The site on this HPt domain-containing protein from Geoalkalibacter posed a mixed chemical problem. Its helices present leucine, isoleucine and valine alongside aspartate, serine and glutamine, so a binder has to cover greasy surface without stranding polar groups away from water or a hydrogen-bond partner. All structures and binding effects described here are model predictions, not experimental findings.

Target sequence: MSSNTLPPPVDLTDLIEDLGSQKSVISSLIEQFNIDCPRYVRTLNEAICQKDGAKIEKTAHSMKSLLGIFQALQAYALAEEVEQRGRENKFEGIDALAVELNQEVERVQTYLARF

Starting nanobody: QVQLVESGGGSVQAGGSLRLSCAASGNTSGIILRGWFRQAPGKEREGVAALIWDASWKYYADSVKGRFTVSLDNAKNTVYLQMNSLKPEDTALYYCAAFALYVSRSGKTHRIGSYWGQGTQVTVSA

A model of the two together, with the target as the first chain:
Amino acid sequence: MSSNTLPPPVDLTDLIEDLGSQKSVISSLIEQFNIDCPRYVRTLNEAICQKDGAKIEKTAHSMKSLLGIFQALQAYALAEEVEQRGRENKFEGIDALAVELNQEVERVQTYLARF
Amino acid sequence: QVQLVESGGGSVQAGGSLRLSCAASGNTSGIILRGWFRQAPGKEREGVAALIWDASWKYYADSVKGRFTVSLDNAKNTVYLQMNSLKPEDTALYYCAAFALYVSRSGKTHRIGSYWGQGTQVTVSA
Repeated sequence: MSSNTLPPPVDLTDLIEDLGSQKSVISSLIEQFNIDCPRYVRTLNEAICQKDGAKIEKTAHSMKSLLGIFQALQAYALAEEVEQRGRENKFEGIDALAVELNQEVERVQTYLARF
Repeated sequence: QVQLVESGGGSVQAGGSLRLSCAASGNTSGIILRGWFRQAPGKEREGVAALIWDASWKYYADSVKGRFTVSLDNAKNTVYLQMNSLKPEDTALYYCAAFALYVSRSGKTHRIGSYWGQGTQVTVSA
């Protein structure tokens, strides 16, 4: 099987180096990610339906901070583009971008659940 | 680079209160997580309280829940730890820490860097 051709959805090297002895902090961050990210995805989809650029920007910005903690670079890059489009009120094609972002967030959640 | 300066430590009797401050300076735009950690003599450093930059998430160790509050003043670039109902068990050297996401030299990779203050002593007498 070629499953090894996909890059990992997160990189925990720096987090473990800096906080590895703080297991309760890391566990709490993962738990909060699992609670918050589905909520942010729902909020983002609603904001896109309403073409609310400010809410799109704010929600994507919040997603970036959580994704950055785990160095989820693929999801982070998608959230950054969604944030920029919200800031600029550019909604053409944003639905497809949000679907791609949600798929990457799901990869992150699956990975962190086995951590 | 980020510099962190703690203040507000000191001695207090059990039941008392202290407020710690941690002022950040330098390029703070990349900070994603800030918090307070403590280390008592002979013990490992432990996380006390932390928050994400927009304060949408806050963490508290079980031993301090309901007594300590972490907060952020964005205008002053300062994180606070309000410590109420202090117990002798809270005696420790308290460190401010910040975790920043920044771009590698190639511009294509984000990395997390950590910054730590020198610590401020909190002593709680019975």

Residues are numbered sequentially along each chain, not by an antibody scheme. Each round mutated the best design so far, called the parent.

## Round 1: Position 111

The predicted binding outlook for Arg111 to Lys, in CDR3, was neutral. Arginine had formed a salt bridge with target Asp14, whereas lysine only grazed target Asp14 and Gln71. The bridge apparently contributed little, and the parent was kept.

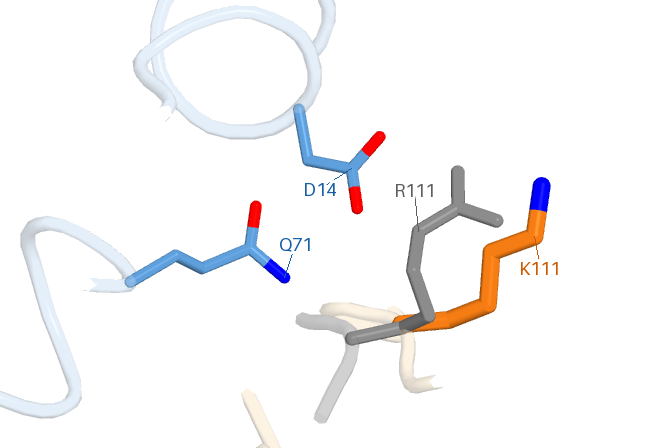
Arg111 to Lys, with the old side chain in gray, the new one in orange and target Asp14 and Gln71 in blue. Throughout, dashed lines are the polar contacts of just the one model drawn; the text follows the consensus of the predictions, so the two can differ.

## Round 2: Positions 33 and 114

Predicted binding after Leu33 to Ile in CDR1 and Ser114 to Ala in CDR3 was about the same. Ile33 kept the contact with target Leu29 and added Ile69, while Ala114 still lay against target Asp18 but lost the hydrogen bond to it. Opposing effects may have cancelled, and neither mutation went forward.

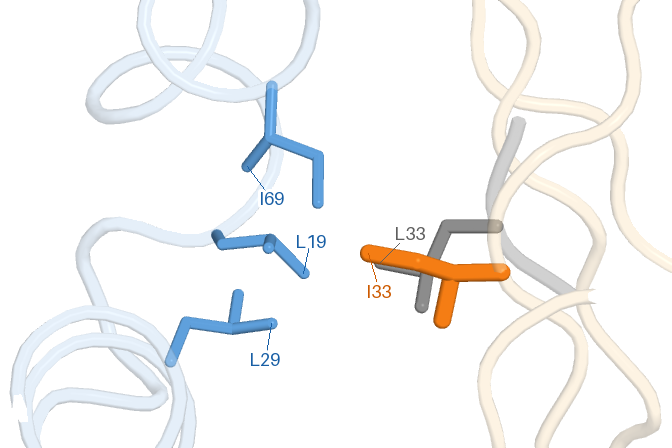
Leu33 to Ile, with target Leu19, Leu29 and Ile69.

## Round 3: Position 113

The modelled outcome of Gly113 to Asp, in CDR3, was improved engagement of the target. Glycine had brushed target Asp18, and aspartate found no steady partner, so direct contacts did not explain the gain. Elsewhere, binder Trp53 gained a hydrogen bond to target Ser65, and binder Arg111 lost its salt bridge. Replacing a flexible glycine may have steadied the loop. Asp113 was carried forward.

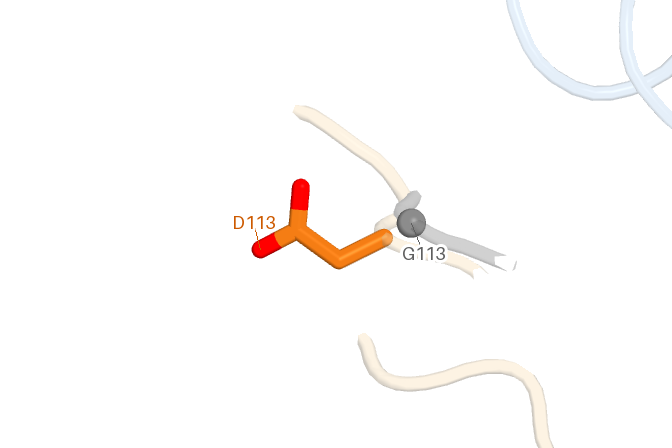
Gly113 to Asp, with no target residue close enough to draw.

## Round 4: Position 59

For Tyr59 to Ser, in CDR2, the computed result was a large loss of binding relative to the parent. Tyrosine had hydrogen-bonded to target Ser24 and rested against Ser24, Val25 and Ser28. With serine, the complex could not be modelled reliably. A hydroxyl without the ring's reach and surface seemed insufficient, and Tyr59 stayed.

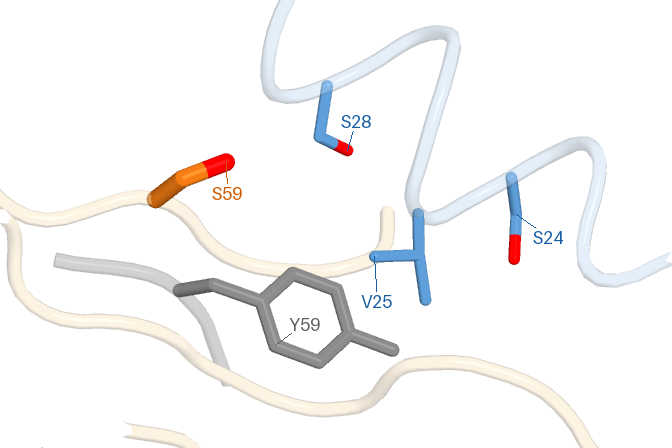
Tyr59 to Ser, with target Ser24, Val25 and Ser28.

## Round 5: Position 33

With Leu33 to Ile introduced alone, predicted affinity rose. In this parent, leucine only skimmed target Leu19 and Leu29, whereas isoleucine settled against target Leu29 and Ile69. Branching nearer the backbone probably suited this hydrophobic patch, and Ile33 was adopted. In hindsight, Ala114 may have masked a benefit in round 2, although the parents also differed.

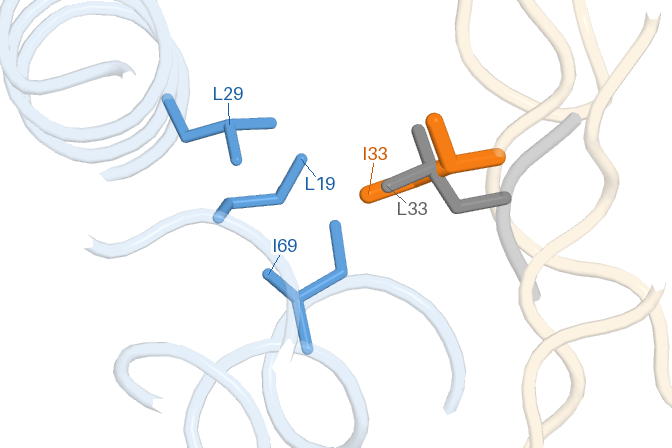
Leu33 to Ile beside target Leu19, Leu29 and Ile69.

## Round 6: Position 112

Ile112 to Leu, in CDR3, had a positive predicted binding outlook. The backbone hydrogen bond to target Asp14 survived, while the side chain moved from target Ile69 and Gln71 to Leu15. Since the two residues are isomers, shape was the likely cause. Leu112 joined the parent.

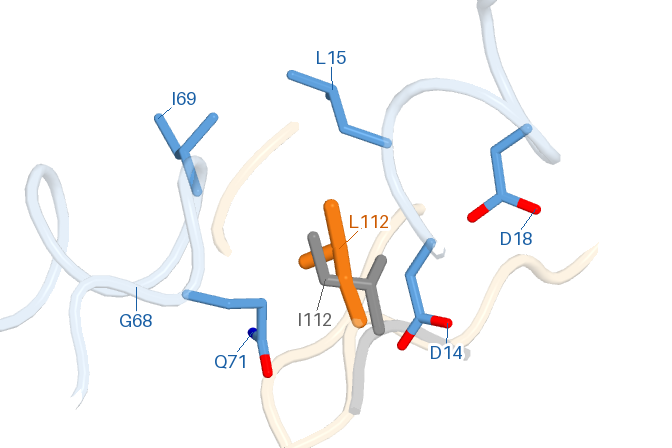
Ile112 to Leu among target Asp14, Leu15, Asp18, Gly68, Ile69 and Gln71.

## Round 7: Position 59

Binding after Tyr59 to Leu was predicted to be much weaker. No trustworthy placement of the binder emerged, so new contacts could not be assigned. Leucine cannot reproduce the hydrogen bond to target Ser24, and hydrophobicity alone appeared inadequate. The parent stood.

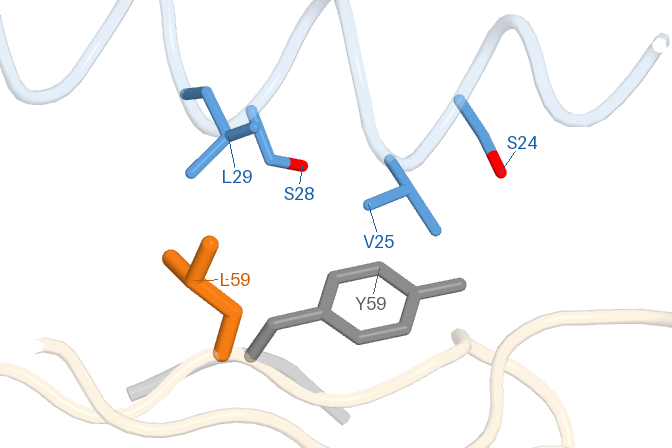
Tyr59 to Leu, with target Ser24, Val25, Ser28 and Leu29.

## Round 8: Position 59

The computed outcome of Tyr59 to Met was a large loss of engagement. Methionine lay against target Ser28, Leu29 and Gln32 instead of Ser24 and Val25, and binder Phe37 and Gly47 lost their hold on target Gln22. The new packing apparently could not replace the old, and the mutation was dropped.

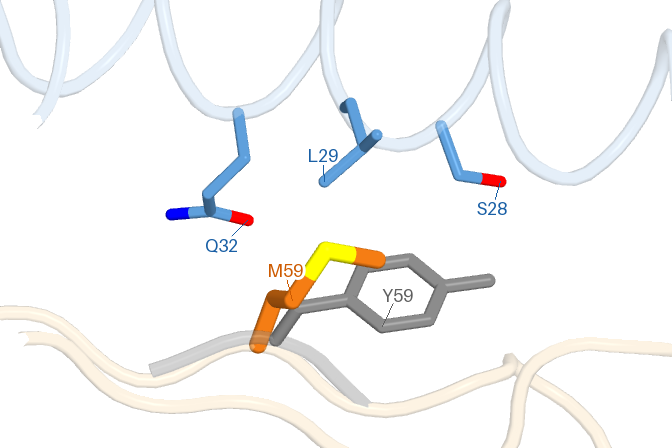
Tyr59 to Met near target Ser28, Leu29 and Gln32, with the old binder laid onto the new pose.

## Round 9: Position 54

For Asp54 to Asn, in CDR2, predicted binding fell far below the parent's. Aspartate had only grazed target Tyr40, and asparagine made no lasting contact. Nearby, binder Trp57 switched its hydrogen bonding from target Ser28 to Gln32. The carboxylate may have helped organize CDR2, but the contacts did not readily explain so large a loss. Asp54 was retained.

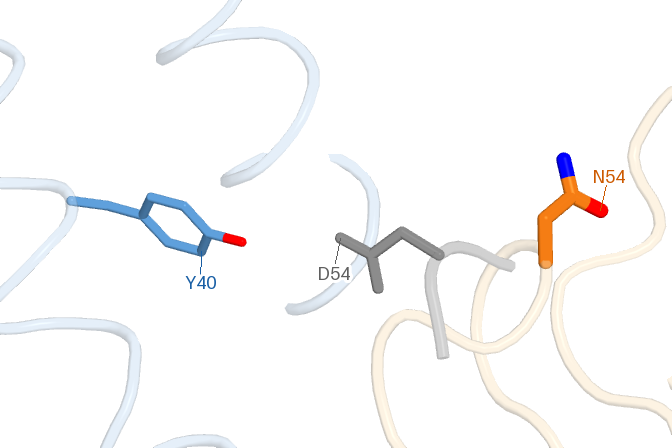
Asp54 to Asn, with target Tyr40.

## Round 10: Positions 99 and 112

With Phe99 to Ala and Leu112 to Ile introduced in CDR3, expected affinity fell sharply. Phenylalanine had covered target Asp18 and Leu19, while alanine scarcely reached Asp18. Ile112 touched target Asp14 and Gln71 but lost the backbone hydrogen bond and the Leu15 contact. The whole binder shifted, loosening its grip on target Gln22. Removing the ring plausibly left a gap, though the two effects could not be separated. Both mutations were discarded.

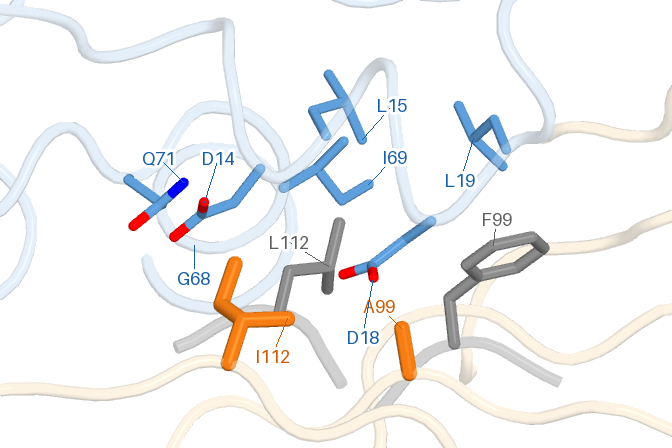
Phe99 to Ala and Leu112 to Ile, with target residues including Asp14, Leu15, Asp18, Leu19 and Gln71.

## Round 11: Position 59

The predicted binding outlook for Tyr59 to Pro was strongly negative. The binder had no dependable pose. Proline lacks the aromatic ring and hydroxyl that met target Val25 and Ser24, and it may also have distorted the strand. Tyrosine remained.

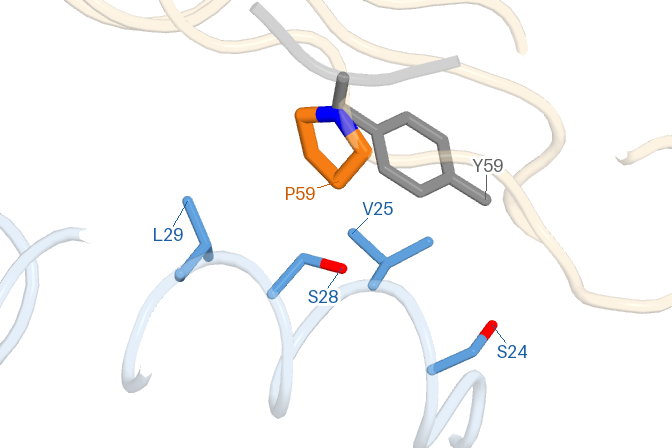
Tyr59 to Pro, with target Ser24, Val25, Ser28 and Leu29.

## Round 12: Position 113

Modelled binding after Asp113 to Tyr was essentially unchanged. Aspartate now brushed target Asp18, and tyrosine held no steady contact. That such different residues performed alike suggested round 3 owed more to losing glycine than to gaining charge. The parent kept Asp113.

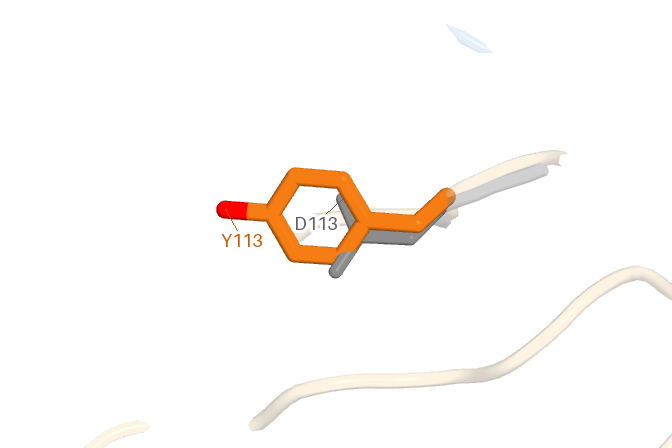
Asp113 to Tyr, with no target residue near enough to show.

## Round 13: Positions 32 and 110

The predicted outcome of Ile32 to Leu in CDR1 with His110 to Leu in CDR3 was better engagement. Leu32 extended its position's contact from target Ile69 to Ser65 and Gly68 as well. Where histidine had leaned only on target Leu73, Leu110 also met Gln71 and Tyr76, and it took over a backbone hydrogen bond to target Gln71 from binder Arg111. Broader packing probably helped, though neither mutation was tested alone. Both went forward.

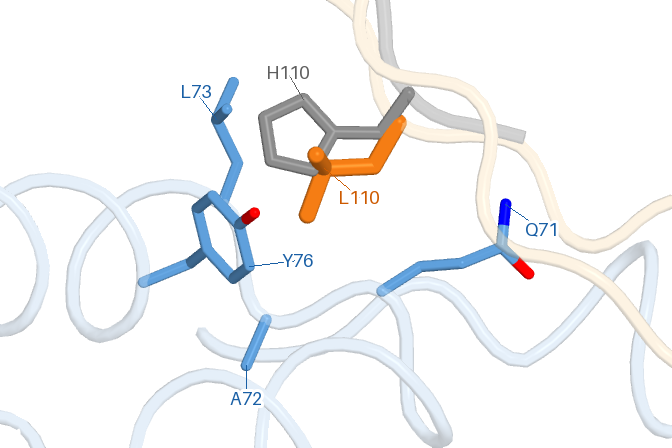
His110 to Leu, with target Gln71, Ala72, Leu73 and Tyr76.

## Round 14: Position 109

For Thr109 to Ser, in CDR3, computed binding was on a par with the parent. Both residues made only glancing contact with target Leu73, so threonine's methyl group seemed to matter little. Thr109 stayed.

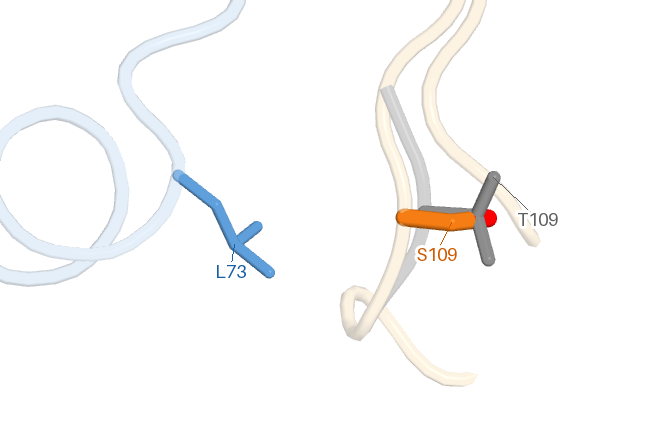
Thr109 to Ser, with target Leu73.

## Round 15: Position 107

With Gly107 to Leu introduced in CDR3, predicted affinity held steady. Glycine had grazed target Leu73, and leucine found no stable partner. Salt bridges appeared from binder Arg105 to target Glu80 and from binder Arg111 to target Asp14, without evident benefit. The parent was unchanged.

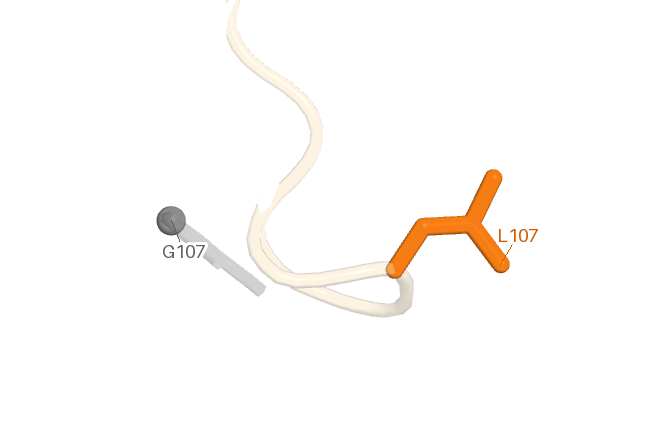
Gly107 to Leu, with the old binder laid onto the new pose and no target residue close enough to draw.

## Round 16: Position 59

Tyr59 to Glu had a strongly negative predicted binding outlook. Glutamate touched target Ser28 but gave up Ser24 and Val25, and binder Trp57 again traded its hydrogen bond from target Ser28 to Gln32. A charged, flexible side chain was probably a poor cover for the valine, and it was not kept.

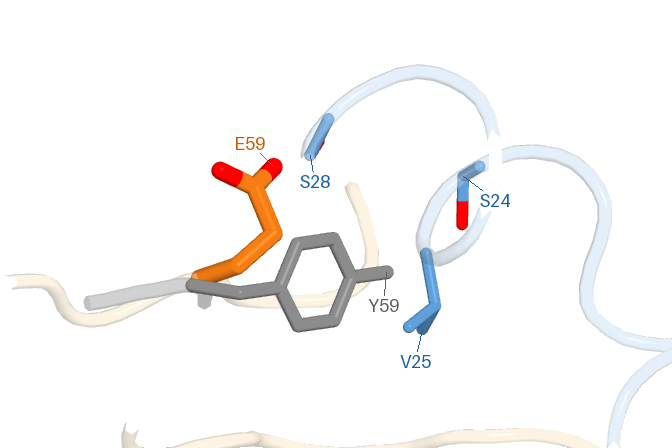
Tyr59 to Glu, with target Ser24, Val25 and Ser28.

## Round 17: Position 107

Binding after Gly107 to Ser was computed to be about the same. Serine made no steady contact where glycine had skimmed target Leu73. The salt bridge from binder Arg111 to target Asp14 reappeared, again without a gain, and Gly107 remained.

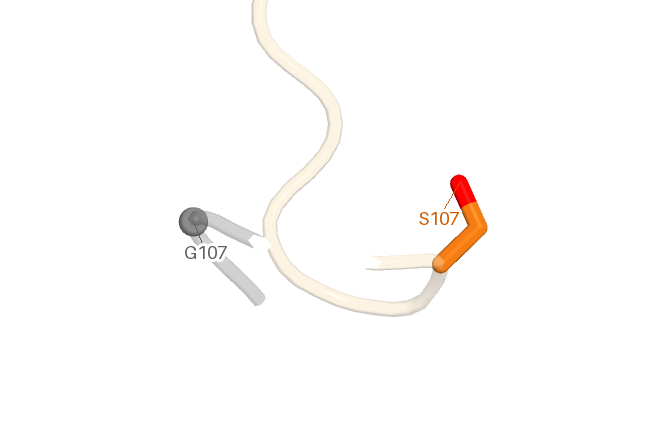
Gly107 to Ser, with the old binder laid onto the new pose and no target residue within drawing range.

## Round 18: Position 108

Lys108 to Thr, in CDR3, brought no clear change in modelled engagement. Either side chain just brushed target Leu73, suggesting that neither length nor charge mattered much at this edge. The parent was retained.

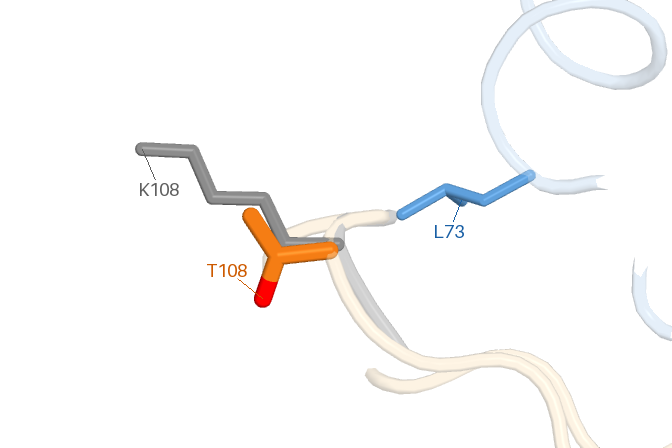
Lys108 to Thr, with target Leu73.

## What this target wants

The best design came from round 13 and was predicted to bind far better than the start. It carried Ile32 to Leu, Leu33 to Ile, His110 to Leu, Ile112 to Leu and Gly113 to Asp.

Final sequence: QVQLVESGGGSVQAGGSLRLSCAASGNTSGILIRGWFRQAPGKEREGVAALIWDASWKYYADSVKGRFTVSLDNAKNTVYLQMNSLKPEDTALYYCAAFALYVSRSGKTLRLDSYWGQGTQVTVSA

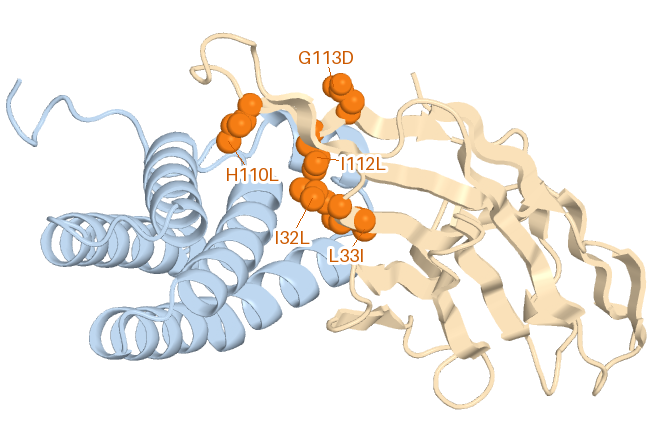
The final complex, with the target in pale blue, the binder in pale orange and side chains that differ from the start as orange spheres.

The predictions favored closely fitted aliphatic side chains: binder Leu32 and Ile33 around target Ile69, and binder Leu110 against target Leu73 and Tyr76. Leucine was also preferred at binder position 112, although only its backbone hydrogen bond to target Asp14 persisted in the final model.

Aromatic residues carried much of the rest. Binder Phe37 and Phe99 covered target Leu19, binder Trp53 met target Ser65 and Leu66, and binder Trp57 lay across target Ser28, Leu29 and Gln32. The clearest preference was for binder Tyr59, with its ring and hydroxyl at target Val25 and Ser24, where every replacement tried fared far worse. Hydrogen bonds served other polar groups, running from the binder backbone at Arg45 and Gly47 to target Gln22, and from binder Ser114 to target Asp18.

On the binder, the predictions argued against replacing Tyr59, changing Asp54 to Asn, or shrinking Phe99 while reverting Leu112. They gave no reward for extra salt bridges or for the mutations tried at positions 107 to 109, and favored instead snug packing, satisfied hydrogen bonds and, tentatively, a residue less flexible than glycine at 113.